Designing a minibinder against endoribonuclease YbeY

The target was endoribonuclease YbeY from an Anaerolineae bacterium.

Target sequence: MRETKGSEGIEARPPRINVQVAPRFQGAVDEEALRRAAAAALSHEGVEAVAELSVMVTDDETIRELNRHFRGVDAPTDVLAFGTGDEGAFVFAPEELPYLGDVVISYPRARSQAEEMGHSVEDELNLLVVHGVLHLLGYDDQEEAEARRMREKEEAILRLL

Starting binder sequence: MSRRERLEREAKRDIKEDIERAEGFIKDVLKAIAEEADGLSLEELAEKLELLVQVPGFLLEHLVRKARNAARRVAAVQ

Predicted structure:
Amino acid sequence: MRETKGSEGIEARPPRINVQVAPRFQGAVDEEALRRAAAAALSHEGVEAVAELSVMVTDDETIRELNRHFRGVDAPTDVLAFGTGDEGAFVFAPEELPYLGDVVISYPRARSQAEEMGHSVEDELNLLVVHGVLHLLGYDDQEEAEARRMREKEEAILRLL
Amino acid sequence: MSRRERLEREAKRDIKEDIERAEGFIKDVLKAIAEEADGLSLEELAEKLELLVQVPGFLLEHLVRKARNAARRVAAVQ
Repeated sequence: MRETKGSEGIEARPPRINVQVAPRFQGAVDEEALRRAAAAALSHEGVEAVAELSVMVTDDETIRELNRHFRGVDAPTDVLAFGTGDEGAFVFAPEELPYLGDVVISYPRARSQAEEMGHSVEDELNLLVVHGVLHLLGYDDQEEAEARRMREKEEAILRLL
Repeated sequence: MSRRERLEREAKRDIKEDIERAEGFIKDVLKAIAEEADGLSLEELAEKLELLVQVPGFLLEHLVRKARNAARRVAAVQ
């Protein structure tokens, strides 16, 4: 009988993904699906240490006010990412739980975009979560080449769900 | 000024700016709810106030975690 080589028991710990959904939308949002989407993005991007991030699903009025106060843009948006200023450059010690930041999503805008695109709201919410997490990891979509690279990563991640 | 002191000062400045933004956000949302109240049913008012429980808590947790990240970075300076 052949012995399997022992390993250190370095076990993949799941990321800590905190999800909050505004009460009026709780019946319409699958929180576990959002956790899976965020975790898939982290895993695809090679985030192996235990990491923490939050996802909030809210309304247009709230996200507009957040956008105005934190980004100086008085307009609704589908997703905001609140990073720590260390995206992509910070090396975490293995025993630490790095906080990557927060993703805020407008449910009404996600619903409207899903209808326009011809797919489910759940598909759209997964896309927005992945998009926000990639921003927390330092990806940017302001330049065409960077936006194309980011879309390619989004598509790859979404196929794993 | 040492490198550690510089990092700490920069982190505190960034967090103070976020506190001011959070204060402005909470203040404006509270003001809007108060101005709309006479036009809302009590259930509608309760729903708007419930957002104030969730969203300020979310922002405060963000600030706490950001400060803890910064403290770790400062402590790691050799």

All structures and effects described here come from a model's predictions of the interface, not from measurement.

Round 1 changed the starting binder from A to M at position 22 and R to K at position 65. The pair was predicted to be advantageous and became the template, the design on which further edits were made. M22, in the first helix, only grazed target F70, as alanine had. K65, in the second helix, kept arginine's salt bridge to target E52 and its packing against Y99 but lost a hydrogen bond to S54. Binder F58 gained contact with target V55, though the contacts offered no clear explanation for the gain.

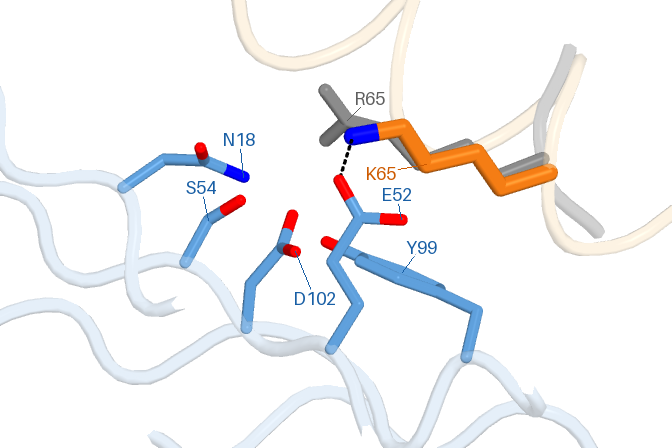
R to K at position 65, with the old side chain gray, the new one orange, and target residues including E52, S54 and Y99 blue. Only one of the repeated predictions is pictured each time, with dashes for its possible hydrogen bonds; some don't hold up in repeat predictions, and the text doesn't count them.

Round 2 tried E to R at position 50 and L to R at position 51. The design ranked worse, and the template stayed. In the second helix, position 50 lost its packing against target P23, while R51 replaced leucine's glancing contacts with salt bridges to target D59 and E61. Exposed charge pairs compete with water, so these may have repaid too little.

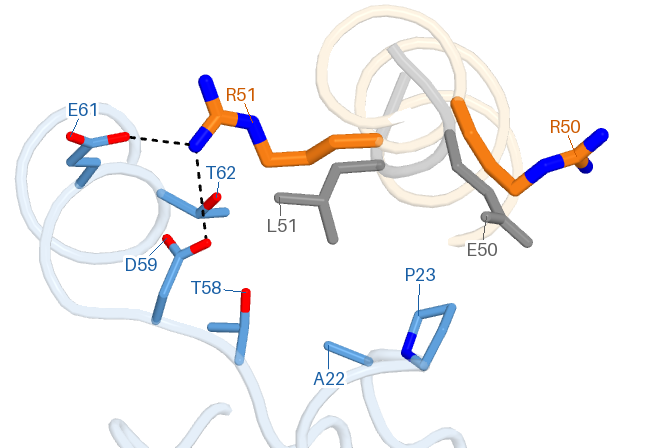
E to R at position 50 and L to R at position 51, near target P23, D59 and E61.

In round 3, H to R at position 62 and K to R at position 65 were predicted to be tolerated, with no gain to carry forward. H62 had rested against target F82 and Y99 and hydrogen-bonded to D102. R62 gave up Y99 but formed a salt bridge with D102 and hydrogen bonds to the backbone of F82 and G83. R65 recovered its bond to target S54. Either side chain at position 62 could donate a hydrogen bond to the acid, which may explain the even exchange.

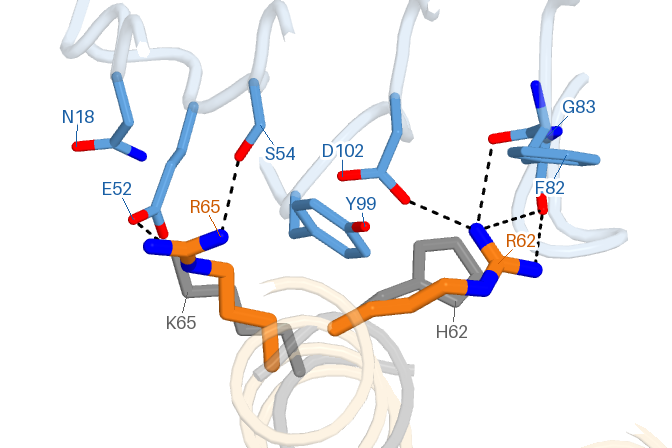
H to R at position 62 and K to R at position 65, with target E52, S54, F82, G83, Y99 and D102.

Round 4 combined L to K at position 60 with N to T at position 69. The calculation disfavored the pair, and it was dropped. Position 60 had no lasting target contact in either form. N69, in the second helix, had packed against target Y99 and hydrogen-bonded to its backbone, whereas the shorter threonine only brushed it, a plausible source of the loss.

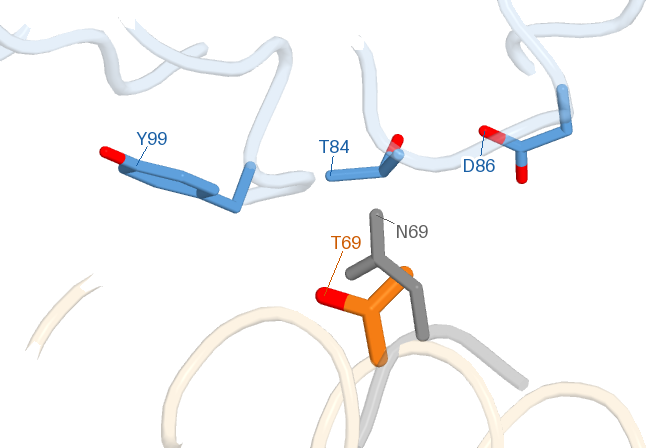
N to T at position 69, near target T84, D86 and Y99.

Round 5 introduced F to H at position 58 and E to G at position 61. These were predicted to be severely damaging and were discarded. F58 had lain across target Q20, S54, V55, M56 and D102, on a surface of strands. Histidine hydrogen-bonded to S54 and D102 but packed only against S54 and M56. Polar bonds may have been a poor substitute for broad coverage, and glycine, replacing a residue that hardly met the target, could also have weakened the second helix.

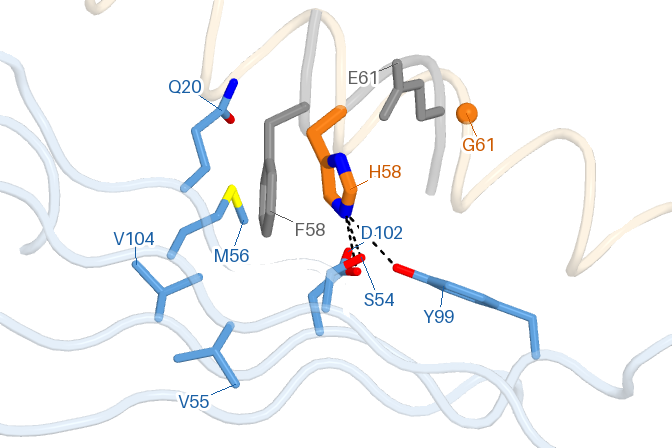
F to H at position 58 and E to G at position 61, facing target Q20, S54, V55, M56 and D102.

With R to Y at position 21 and K to N at position 66, round 6 ranked far worse and left the template unchanged. R21, in the first helix, had packed against target H69 and F70, but tyrosine retained only F70. Position 66 met target T84 before and after. The lost H69 contact may have mattered, although both edits also removed positive charge opposite an acidic target.

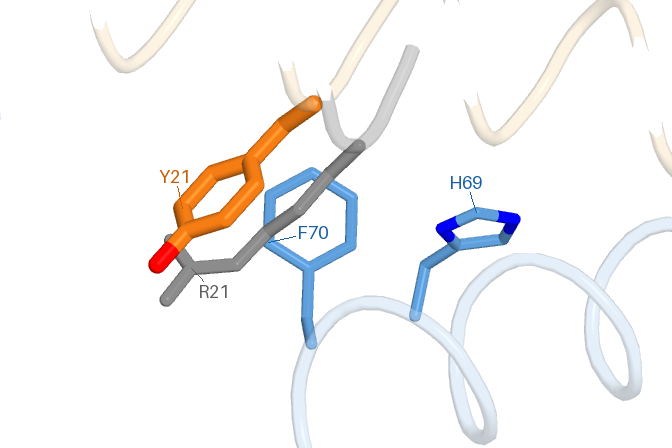
R to Y at position 21, beside target H69 and F70.

Round 7 tested E to N at position 36 and R to H at position 73. The ranking scarcely moved, so neither was kept. N36 removed a close approach between like charges at target E61, while H73, late in the second helix, gave up a salt bridge to target D86. The effects may have cancelled, or both may have been small.

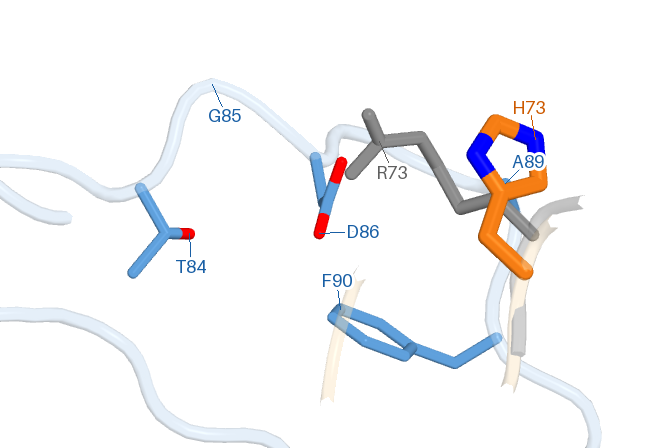
R to H at position 73, near target D86 and A89.

Round 8 made the edits F to A at position 58 and H to E at position 62. The result was expected to be a much weaker binder and was set aside. The binder shifted, its V55 and L59 losing their packing against target M56, T62 and L66. A58 met target F82 and D102 instead of covering the strands, and E62 left D102 for T84 and G85. Removing the large ring and introducing an acid near D102 could each have unsettled the pose.

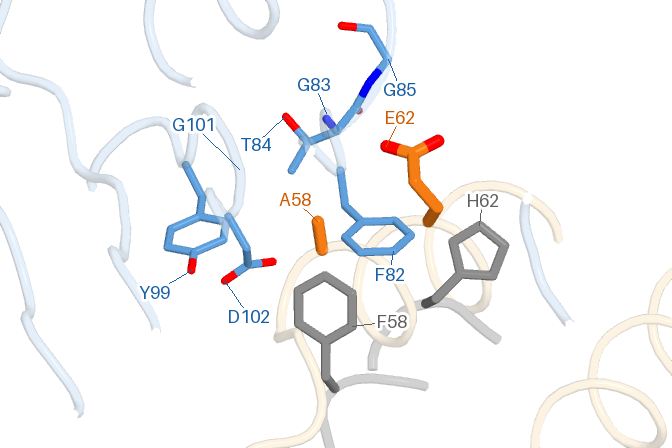
F to A at position 58 and H to E at position 62, with the old binder laid onto the new pose near target F82, T84, G85 and D102.

Round 9 paired L to R at position 51 with R to Q at position 73. This was computed to be unfavorable and was not retained. R51 again formed salt bridges with target D59 and E61, but also lay near the like charge of target R24. Q73 lost the bridge to target D86. Since losing that bridge had been tolerated in round 7, suspicion fell on R51, although it was never tested alone.

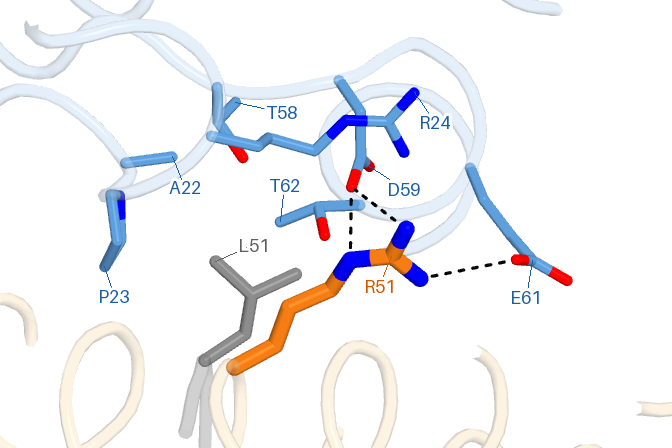
L to R at position 51, among target R24, D59 and E61.

In round 10, L to I at position 59 and N to D at position 69 ranked worse, and the template stood. Isoleucine preserved leucine's packing against target L66. Aspartate lost the bond to the target's Y99 backbone, and binder K66 lost contact with target T84. Aspartate resembles asparagine in shape but lacks its amide donor, which may have been the important difference.

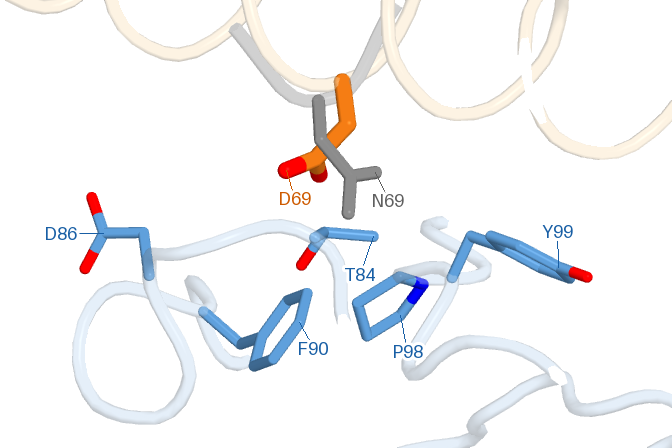
N to D at position 69, near target T84, F90, P98 and Y99.

Round 11 brought E to K at position 50 and N to S at position 69. The calculation disfavored them, and both were dropped. K50 only skimmed target P23, where glutamate had packed. S69 hydrogen-bonded to target D86 instead of Y99, and binder K65 packed less against target E52. The substitute bond apparently did not cover these losses.

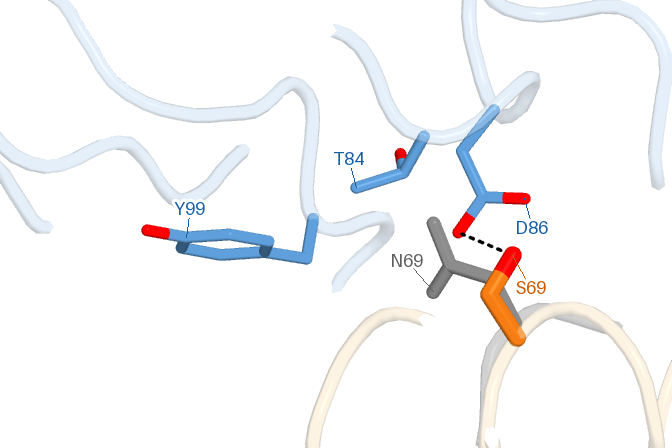
N to S at position 69, with target T84, D86 and Y99.

Round 12 changed E to K at position 36 and A to E at position 76. Both together were predicted to be tolerated, without displacing the template. K36 removed the like-charge pairing with target E61 but found no stable partner, and E76, near the binder's end, just reached target V91. Both sites seemed peripheral.

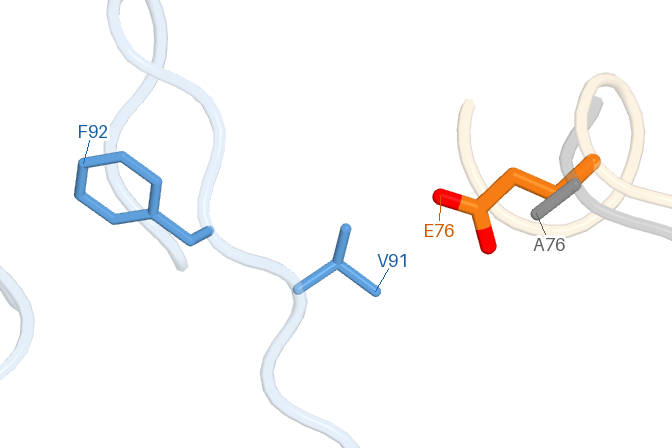
A to E at position 76, near target V91 and F92.

For round 13, the edits were F to H at position 25 and V to I at position 29. They were predicted to be damaging and were not kept. F25 had packed against E65, L66 and H69 on a target helix. Histidine hydrogen-bonded to E65, R68 and H69 but left L66, while I29 met E65 as valine had. The pose moved, and binder R21 and G24 lost their hold on the end of that helix. As at position 58, new polar bonds seemed not to replace hydrophobic packing.

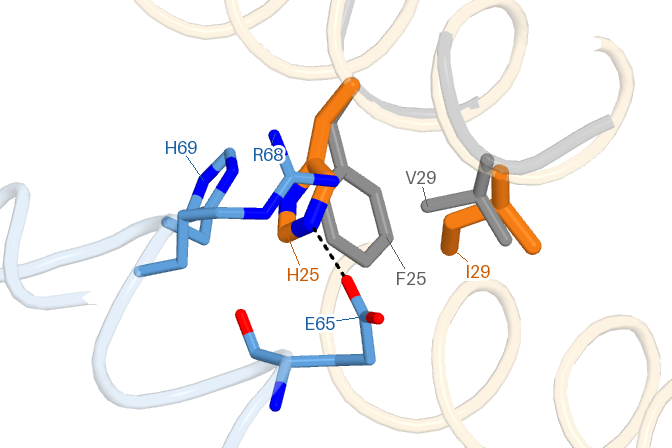
F to H at position 25 and V to I at position 29, with the old binder laid onto the new pose beside target E65, R68 and H69.

Round 14 used D to I at position 28 and K to F at position 65. The design ranked far worse and was discarded. D28, in the first helix, had formed a salt bridge with target R68 and a hydrogen bond with H69, and K65 had paired with target E52. Hydrophobic replacements could supply none of these bonds, but the model could not place the binder reliably, so their contacts were unknown.

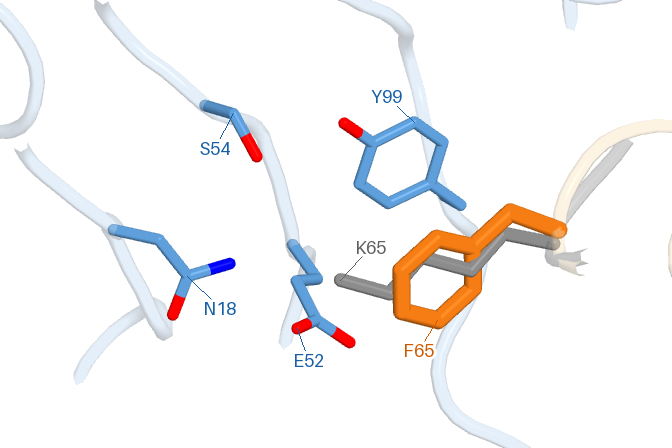
K to F at position 65, shown with target E52, S54 and Y99.

Round 15 joined G to Q at position 24 with N to S at position 69. A weaker binder was expected from this pair, so the template remained. G24 had hydrogen-bonded to target H69 through its backbone, whereas glutamine packed against H69 instead. S69 made only faint contact with target Y99. Either loss could have contributed, and every replacement of binder N69 had now accompanied a decline.

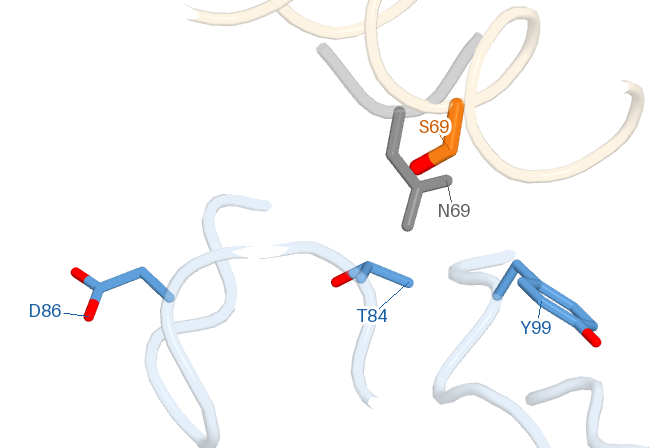
N to S at position 69, near target T84, D86 and Y99.

In round 16, A to K at position 11 and A to E at position 46 were computed to be favorable and entered the template. Neither alanine had engaged the target. K11 reached from the first helix to form a salt bridge with target D86, while E46 remained free. The new bridge was a plausible cause, and it came without sacrificing an interface side chain, although binder V29 lost contact with target E65 and binder H62 lost its bond to D102.

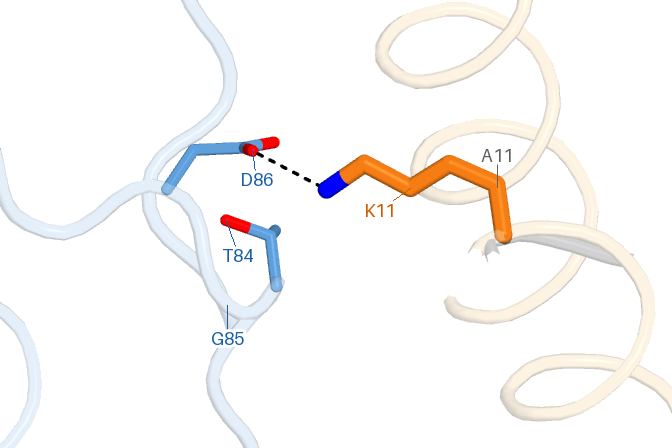
A to K at position 11, near target T84, G85 and D86.

Round 17 tried R to E at position 21 and D to N at position 28. The calculation strongly disfavored the combination, which was dropped. E21 kept target F70 but exchanged packing on H69 for a backbone hydrogen bond. N28 still bonded to target H69 but lost the salt bridge to R68. Binder G24 and Q54 also lost hydrogen bonds. The charge of D28 may therefore have been useful despite nearby target E65, though the reversal at position 21 could equally have been responsible.

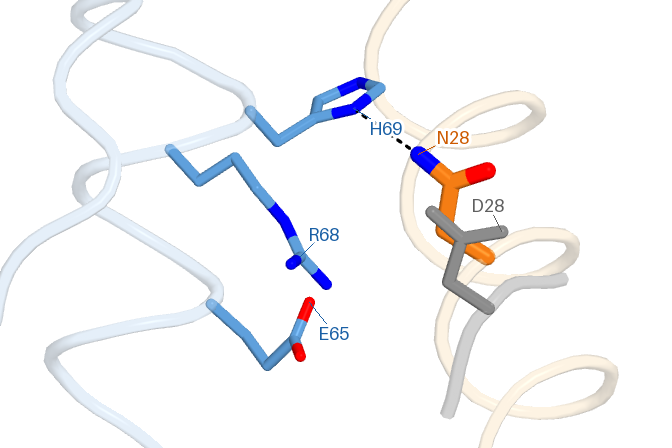
D to N at position 28, facing target E65, R68 and H69.

Round 18 tested R to L at position 21 and L to V at position 51. The design ranked worse and was not adopted. Position 51 remained marginal, near target D59 and T62. Leucine at position 21, like tyrosine, packed against target F70 but not H69, suggesting that arginine's long, flexible chain was better suited to spanning both rings.

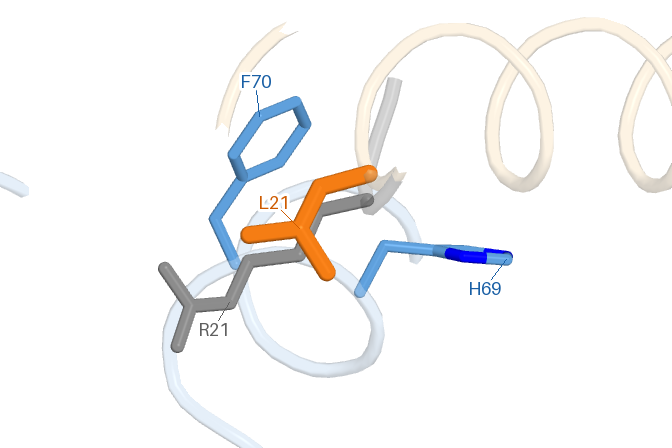
R to L at position 21, beside target H69 and F70.

Round 19 changed A to K at position 32 and P to A at position 56. The pair was favored by the calculation and became the template. K32 formed a salt bridge with target E65 where alanine had made no contact, perhaps offsetting the repulsion between that acid and binder D28. Position 56 stayed clear of the target, but replacing proline may have steadied the second helix. Binder V29 and H62 recovered their lost interactions, and L59 gained target F70. The edits' separate contributions were unresolved.

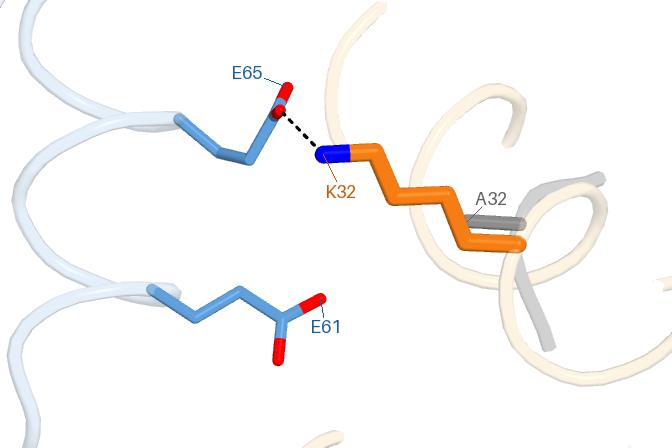
A to K at position 32, near target E61 and E65.

This was the best design overall, carrying the edits of rounds 1, 16 and 19. It ranked far better than the start, and its interface was predicted with confidence.

Final binder sequence: MSRRERLEREKKRDIKEDIERMEGFIKDVLKKIAEEADGLSLEELEEKLELLVQVAGFLLEHLVKKARNAARRVAAVQ

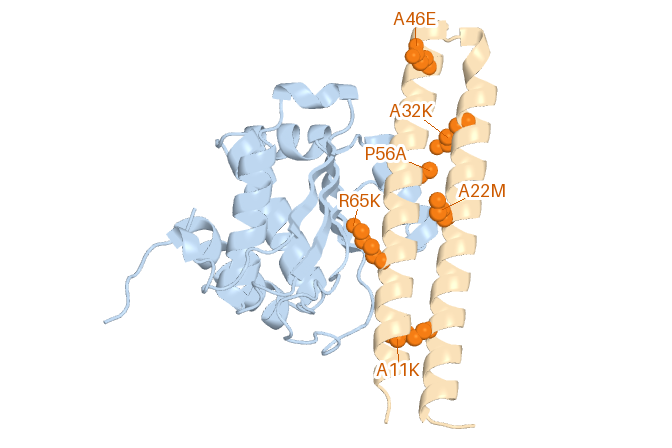
The whole final complex, with the target pale blue, the binder pale orange and side chains that differ from the start as orange spheres.

Although edits always came in pairs, the predictions favored a consistent arrangement. At its center were large hydrophobic binder residues: F58 over the target strands around M56 and F25 against the target helix at L66, supported by V55 and L59. Around them, the calculation preferred binder R21 across target H69 and F70, G24 close to H69, acidic D28 opposite R68, a histidine or arginine at position 62 facing D102, and N69 bonded to the backbone of Y99. At the rim it favored lysines at positions 11, 32 and 65, paired with target D86, E65 and E52. It disfavored designs that made the central rings small or polar, put an acid near target D102, replaced the charged partners of target R68 and E52 with hydrophobic residues, or placed arginine at binder positions 50 or 51. Added charge pairs fared best where an unused alanine could be extended to a target acid while the packed center was preserved.